# Where a Nanobody Meets Ribosomal Protein L6

The surface covered here is a greasy strip of helix, rich in leucine, with polar and charged residues around it. Loops and the target's tail, several of them positively charged, border one side, and a strand edge lies near the other. The target is ribosomal protein L6 from the Terrabacteria group, a protein of the large ribosomal subunit; the chain shown may be one domain of it.

Target sequence: MSRIGKKPIEIPSGVTIDVKDNLVTVKGPKGEDSQLVSKNLKLEQNDNELNVIASENPTKIENQEHGLFRSLIANMVLGVTEGYQKNSSNRRNRI

The binder is a nanobody, a single antibody domain that reaches its target mainly through three loops, CDR1 to CDR3. Its residues are numbered straight along the chain, not by an antibody scheme.

Starting binder sequence: QVQLQESGGGLVQAGGSLRLSCAASGSTDGIAFTGWYRQAPGKLRELVAAIFSGGGTYYADSVKGRFTISRDNAKNTVYLQMNSLKAEDTAVYYCNANVVRGDDEYYYWGQGTQVTVSS

Structure prediction before any mutation:
Amino acid sequence: MSRIGKKPIEIPSGVTIDVKDNLVTVKGPKGEDSQLVSKNLKLEQNDNELNVIASENPTKIENQEHGLFRSLIANMVLGVTEGYQKNSSNRRNRI
Amino acid sequence: QVQLQESGGGLVQAGGSLRLSCAASGSTDGIAFTGWYRQAPGKLRELVAAIFSGGGTYYADSVKGRFTISRDNAKNTVYLQMNSLKAEDTAVYYCNANVVRGDDEYYYWGQGTQVTVSS
């Protein structure tokens, strides 16, 4: 189980998340973004958190995907609230 | 800090090939994965491929069999070999690195490189 994949994604006020057929759409003050997530993963939204859920006995590939897609969605939430930075400076995320 | 510099974009005819490069410099320890994204006009940004520090790869269904991601650790460079290009592959391609240090996660993005596929 990926350590990064297990971390909840905080959903700030002003951000909405829609999940349809593993397509995650994130809309916030700075825009909208979407990401198709691997079919091996499930998404659960509780209150102000989104969780990316791996299978009970994930393969190595599934663990890599778990961390990857959790990180991508977390970056989208940041992008639609604060914007994406090009030629990036160091920006810590609270993940 | 990690700096990413893309190169290799350009104009190519449908059916042709390009190789994109993403050179990483700075404190490259802790890169968990490096990915290529693309954004076409009027569309949202899309993950195309990723390579993990352990060597595993991920590909979007739209590019499987046509694109290959690879890494040269000696040069700190990740490549995206794009074969059998289609008009639909026209986009700005961005390199991204995800770095994990302890409980912190950092995202670094390149400037983007234009790929234009003419039919």

Every structure and every binding result below is computed, not measured, and may be mistaken.

In the starting model, the binder's F33, A50, F52 and Y58 cover the target's L68 and its neighbors. In CDR3, V100 meets the target's I4, D103 and E105 pair with its R3 and R70, and Y107 lies on its S71 and N75. The framework helps too, with Y37 and L47 on the target's L72. Each mutant below is compared with the working design, the best one so far.

## F to Y at position 52

The binder's F52, in CDR2, rests on the target's Q64 and L68. The change keeps the ring and adds a hydroxyl. For binding to the target, is this mutant predicted to be an upgrade or a downgrade?

Neither; the model calls it a sideways move, and the working design keeps F52. Y52 still covers Q64 and L68, and its side chain gains a hydrogen bond to the backbone of Q64 and E65. Perhaps the new bond only repays the cost of burying a polar group.

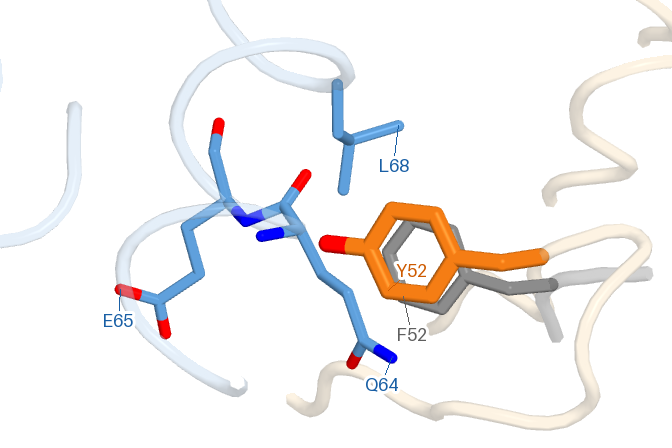
F to Y at position 52, with the old side chain gray, the new one orange, and the target's Q64, E65 and L68 blue. Only one of the repeated predictions is pictured each time, with dashes for its possible hydrogen bonds; the description keeps to bonds found in a majority of the models.

## V to I at position 100

V100 sits in CDR3 against the target's I4. Isoleucine is the same kind of side chain, one carbon larger. Evaluate the change: is the mutant predicted to be a better binder, a worse one, or equivalent?

Equivalent, by prediction, so V100 stays. I100 still meets I4, while the binder's L44, far along the chain, loses its contact with the target's D33. The likely reason for so little movement is that one greasy side chain has replaced another.

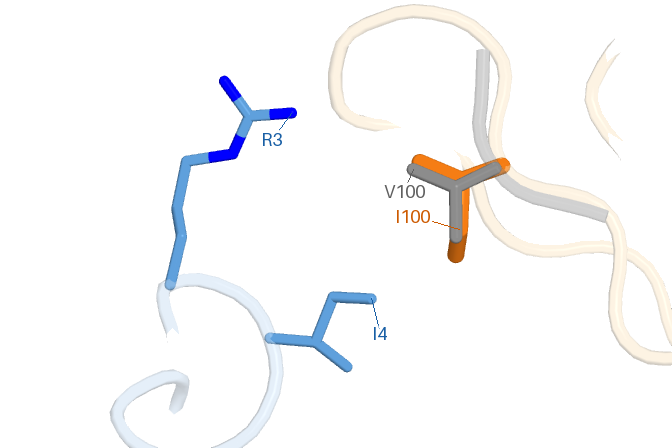
V to I at position 100, beside the target's R3 and I4.

## Y to P at position 106

Y106, near the end of CDR3, lays its ring against the target's R91. Proline is small and rigid, with no ring of that kind. Does the change weaken or strengthen predicted binding?

It weakens it, and the working design is unchanged. The model finds no placement for this mutant that can be trusted, so its contacts can't be read. Proline restricts the backbone, and a CDR3 held in the wrong shape is a plausible cause.

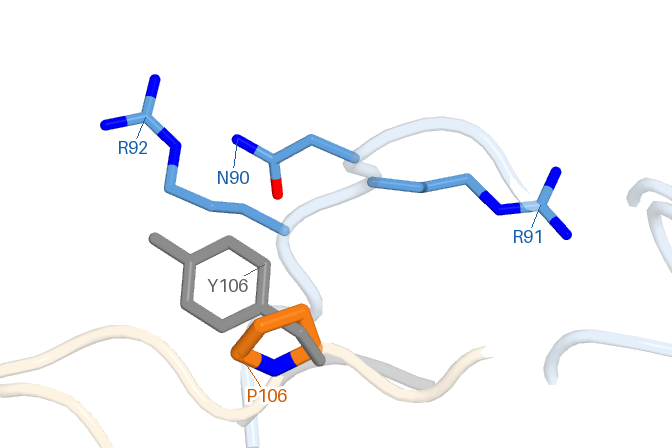
Y to P at position 106, laid onto the earlier design's pose near the target's N90, R91 and R92.

## F to S at position 52

Back at position 52, the ring over the target's Q64 and L68 gives way to a small, polar serine. We are deciding which designs to keep: is this mutant expected to bind worse than the working design?

No, about the same is expected, and F52 remains. Yet S52 has only a slight contact with Q64, and two contacts elsewhere disappear: L44 with the target's S34, and the salt bridge from D103 to the target's R3. The contacts don't explain why such losses cost so little.

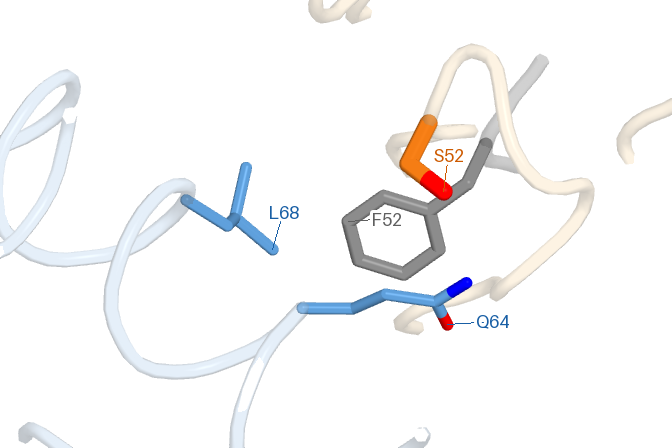
F to S at position 52, near the target's Q64 and L68.

## F to R at position 52

The same ring, on the same Q64 and L68, is now exchanged for a long side chain with a positive charge. Which direction does predicted binding move?

Downward, so this change is dropped too. No reliable pose emerges. Since serine is tolerated here, losing the ring is not enough to account for the drop; the bulk and charge of arginine beside a greasy leucine are likelier culprits.

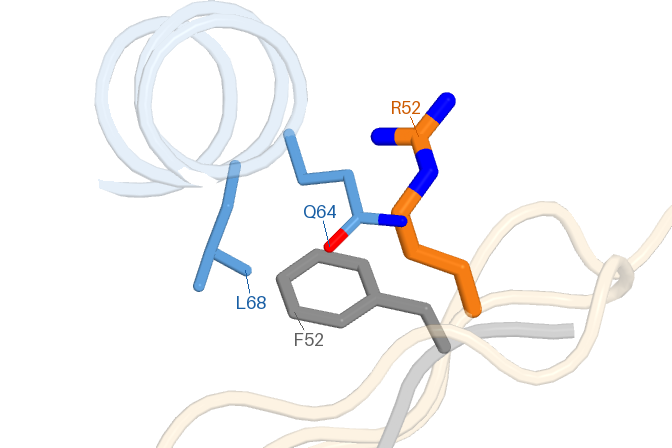
F to R at position 52, near the target's Q64 and L68.

## Y to E at position 58

Y58, at the far end of CDR2, covers the target's L68 and F69. Glutamate replaces its ring with a negative charge. Is the mutant a predicted upgrade or downgrade?

A downgrade, and Y58 is kept. The model can't place the mutant with confidence, so there are no new contacts to rely on. A charged group is probably a poor cover for a leucine and a phenylalanine, which favor greasy or aromatic company.

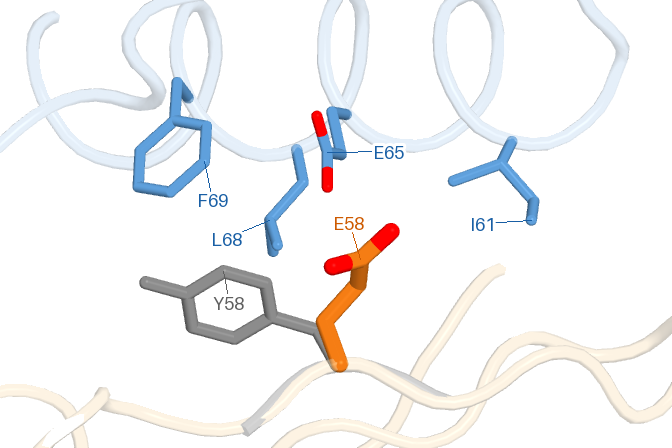
Y to E at position 58, laid onto the earlier design's pose near the target's I61, E65, L68 and F69.

## G to A at position 56

G56, also in CDR2, has only a marginal contact with the target's Q64. Alanine adds a single methyl group. Is the mutant predicted to be better, worse or equivalent?

Equivalent, and the working design keeps its glycine. A56 touches Q64 as lightly as before. So small a group, at the margin of the interface, presumably has little to gain or spoil.

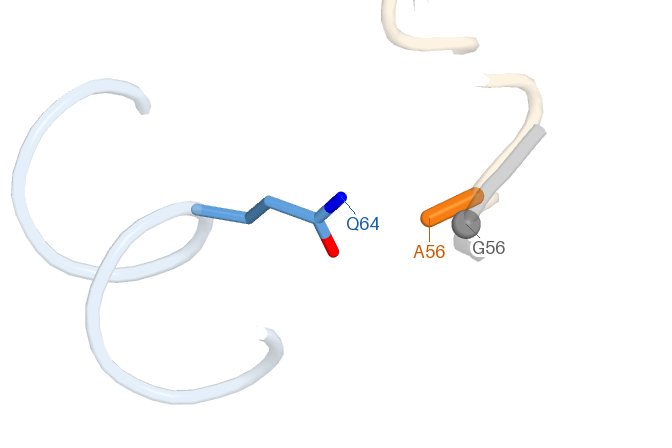
G to A at position 56, near the target's Q64.

## Y to W at position 106

Position 106 returns, with Y106 still on the target's R91. Tryptophan offers a larger aromatic surface. Does the change weaken or strengthen predicted binding?

Neither; the prediction holds steady, and Y106 stays. W106 covers S89 as well as R91, but the backbone hydrogen bond from the binder's G102 to the target's R3 is lost. The wider contact and the lost bond may roughly cancel.

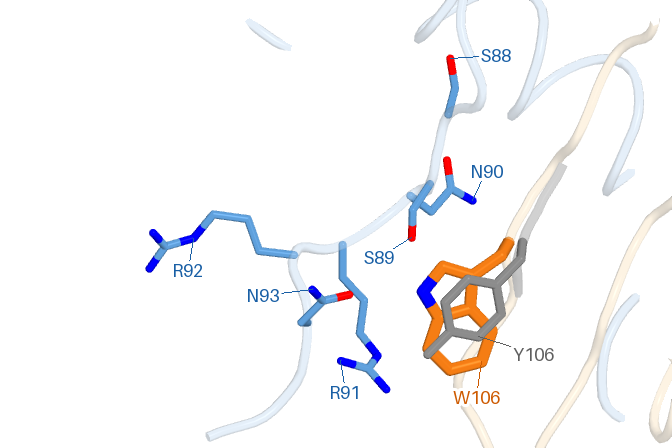
Y to W at position 106, among the target's S88, S89, N90, R91, R92 and N93.

## Y to M at position 107

Y107, in CDR3, lies on the target's S71 and N75. Methionine trades the ring and hydroxyl for a flexible, greasy chain. In choosing designs to keep, should we expect this mutant to bind worse than the working design?

No, it is predicted to bind better, and M107 is carried forward. The pose shifts, and M107 now reaches L72 and I95 as well as S71 and N75. Elsewhere, E105 gains a backbone bond with I95 and Y106 reaches R94, while D103 loses its backbone bond to K7. A flexible greasy chain probably suits L72 and I95, though the shifted pose may share the credit.

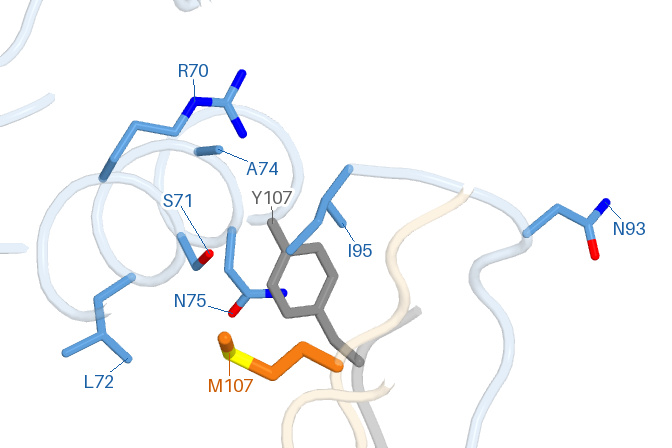
Y to M at position 107, among the target's R70, S71, L72, A74, N75, N93 and I95.

## Y to K at position 106

In the new pose, the binder's Y106 rests on the target's R92 and R94. Lysine swaps that ring for a positive charge. Which direction does predicted binding move?

Nowhere; it stays flat, and Y106 remains. K106 has no steady contact with the target, and the pose shifts again. The binder's E105 and M107 lose their contacts with I95, but N98 gains a hydrogen bond to S71. That new bond may offset some of the loss.

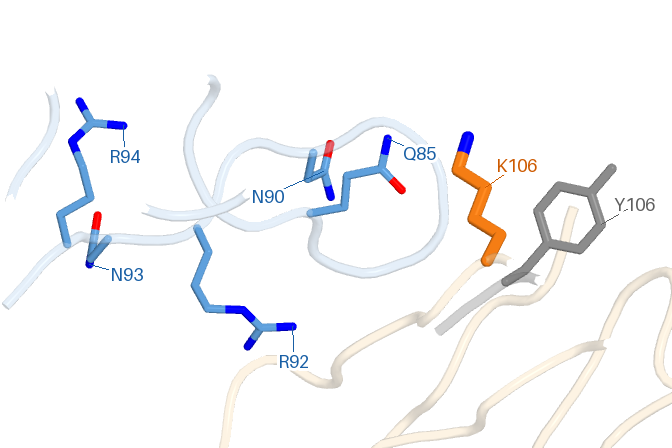
Y to K at position 106, among the target's Q85, N90, R92, N93 and R94.

## A to E at position 50

A50, in CDR2, is a small residue set against the target's L68. Glutamate is larger and negatively charged. Is this mutant a predicted upgrade or downgrade?

A downgrade, and a large one; A50 is retained. The model offers no dependable pose. The likely trouble is a bulky charge forced into a tight, greasy spot beside a leucine.

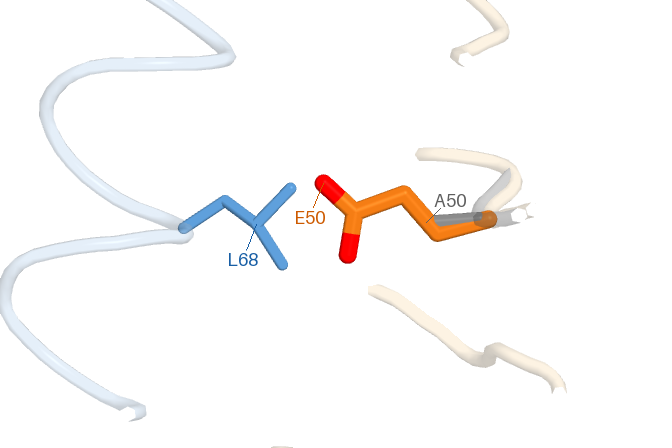
A to E at position 50, laid onto the earlier design's pose near the target's L68.

## F to V at position 33

F33, the CDR1 contact, covers the target's L68 and S71. Valine stays greasy but is much smaller. Is the mutant predicted to be better, worse or equivalent?

Worse, so F33 stays in the working design. V33 keeps L68 but not S71. Contacts also vanish elsewhere: A50 with L68, V100 with I4, and the salt bridge from E105 to R70. Valine probably fills too little of the space that the ring occupied.

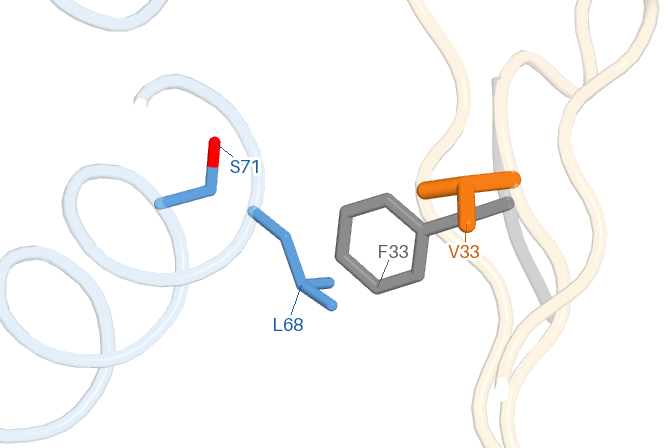
F to V at position 33, near the target's L68 and S71.

## G to D at position 54

G54, at the tip of CDR2, has no steady contact with the target. Aspartate gives it a short, negatively charged side chain. Does the change weaken or strengthen predicted binding?

It strengthens it, and D54 joins M107 in the working design. D54 forms a salt bridge with the target's K60 and a hydrogen bond to Q64. Opposite charges attract, so a negative group within reach of a lysine is the natural explanation.

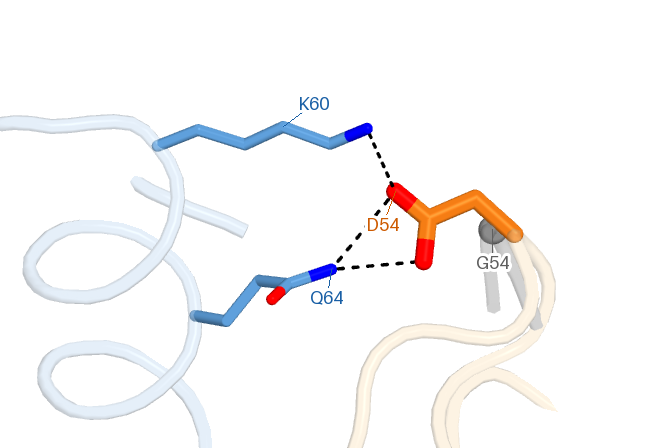
G to D at position 54, near the target's K60 and Q64.

## V to L at position 100

V100 now has only a faint contact with the target's I4. Leucine is greasy too, and larger. For the keep-or-drop decision, is this mutant expected to bind worse than the working design?

Yes, worse, and V100 survives. Oddly, L100 sits more firmly on I4 than valine did. The contacts don't explain the drop; they show only that more contact at one point need not mean better predicted binding.

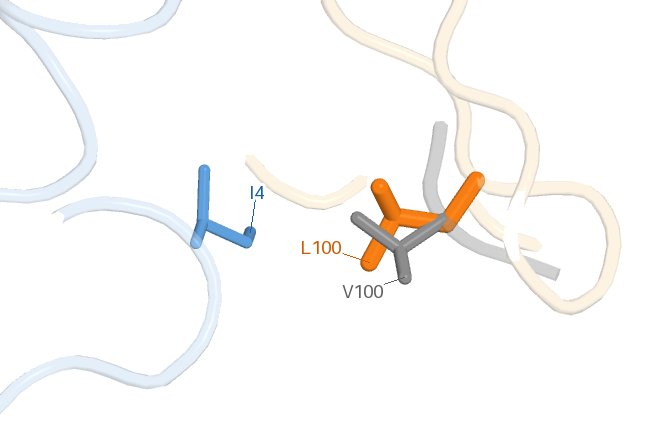
V to L at position 100, near the target's I4.

## M to L at position 107

M107 touches the target's S71, L72, N75 and I95, and its backbone bonds with that of N93. Leucine is also greasy, but branched and shorter. Which direction does predicted binding move?

Downward, so methionine holds its place. L107 keeps N75 and the backbone bond, but loses S71, L72 and I95. New links from G102 and D103 to the target's R3 don't make up for it. Leucine is probably too short to span the same patch.

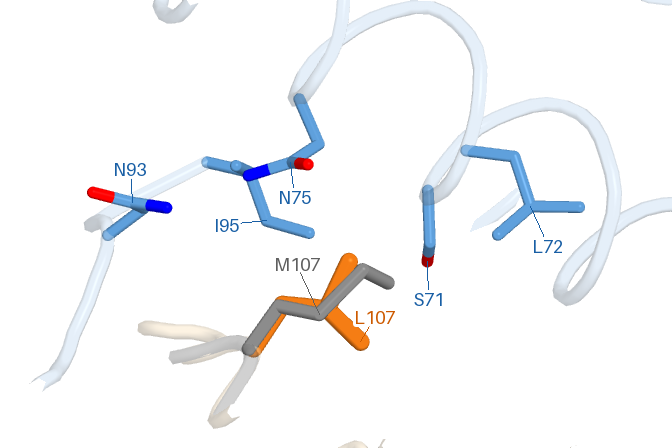
M to L at position 107, among the target's S71, L72, N75, N93 and I95.

## N to L at position 98

N98, at the start of CDR3, is polar and only grazes the target's S71 and I95. Leucine is of similar size but greasy. Is the mutant a predicted upgrade or downgrade?

An upgrade, and L98 enters the working design. It settles on I4, S71 and I95. Around it, E105 exchanges its salt bridge with R70 for one with K7, and D103 regains its backbone bond to K7. A greasy side chain likely suits the two isoleucines better than a polar one.

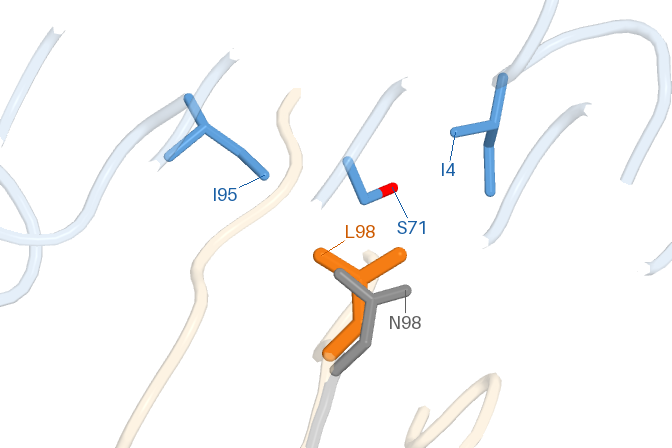
N to L at position 98, near the target's I4, S71 and I95.

## The design that remains

The overall best carries three changes from the start: Y to M at position 107, G to D at position 54, and N to L at position 98. It is predicted to bind far better than the starting binder, and its modelled interface is confident.

Final binder sequence: QVQLQESGGGLVQAGGSLRLSCAASGSTDGIAFTGWYRQAPGKLRELVAAIFSDGGTYYADSVKGRFTISRDNAKNTVYLQMNSLKAEDTAVYYCNALVVRGDDEYMYWGQGTQVTVSS

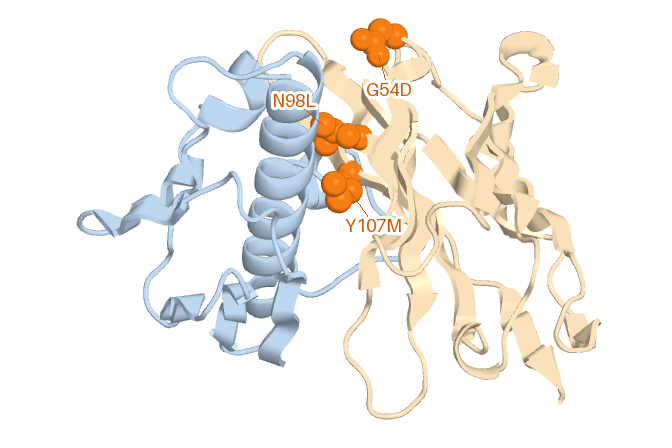
The whole final complex, with the target pale blue, the binder pale orange, and the side chains that differ from the start shown as orange spheres.

## What this target wants from a binder

The predictions favor greasy cover over the helix. F33 and Y58 do this work around L68 and F69, where a smaller side chain at 33 or an acid at 58 is predicted to cost binding. Position 50 favors something small and uncharged. Position 52 is more forgiving: tyrosine and serine are about as good as phenylalanine, but arginine is not.

In CDR3, the predictions favor a long, flexible, greasy side chain at 107, where methionine beats both tyrosine and leucine, and a greasy one at 98, beside I4 and I95. Position 100 accepts valine or isoleucine but not leucine, for reasons the contacts leave open. Position 106 takes tyrosine, tryptophan or lysine, though these were compared in different poses; proline is the one to avoid.

Charge pays where it finds a partner. D54 meets K60, and in the final model E105 pairs with R3 and K7, although no change tests E105 itself. The same negative charge set over the greasy helix, at 50 or 58, is predicted to do harm. For this target, the predictions favor greasy side chains at the center, acids facing the basic rim, and a CDR3 backbone free of added proline.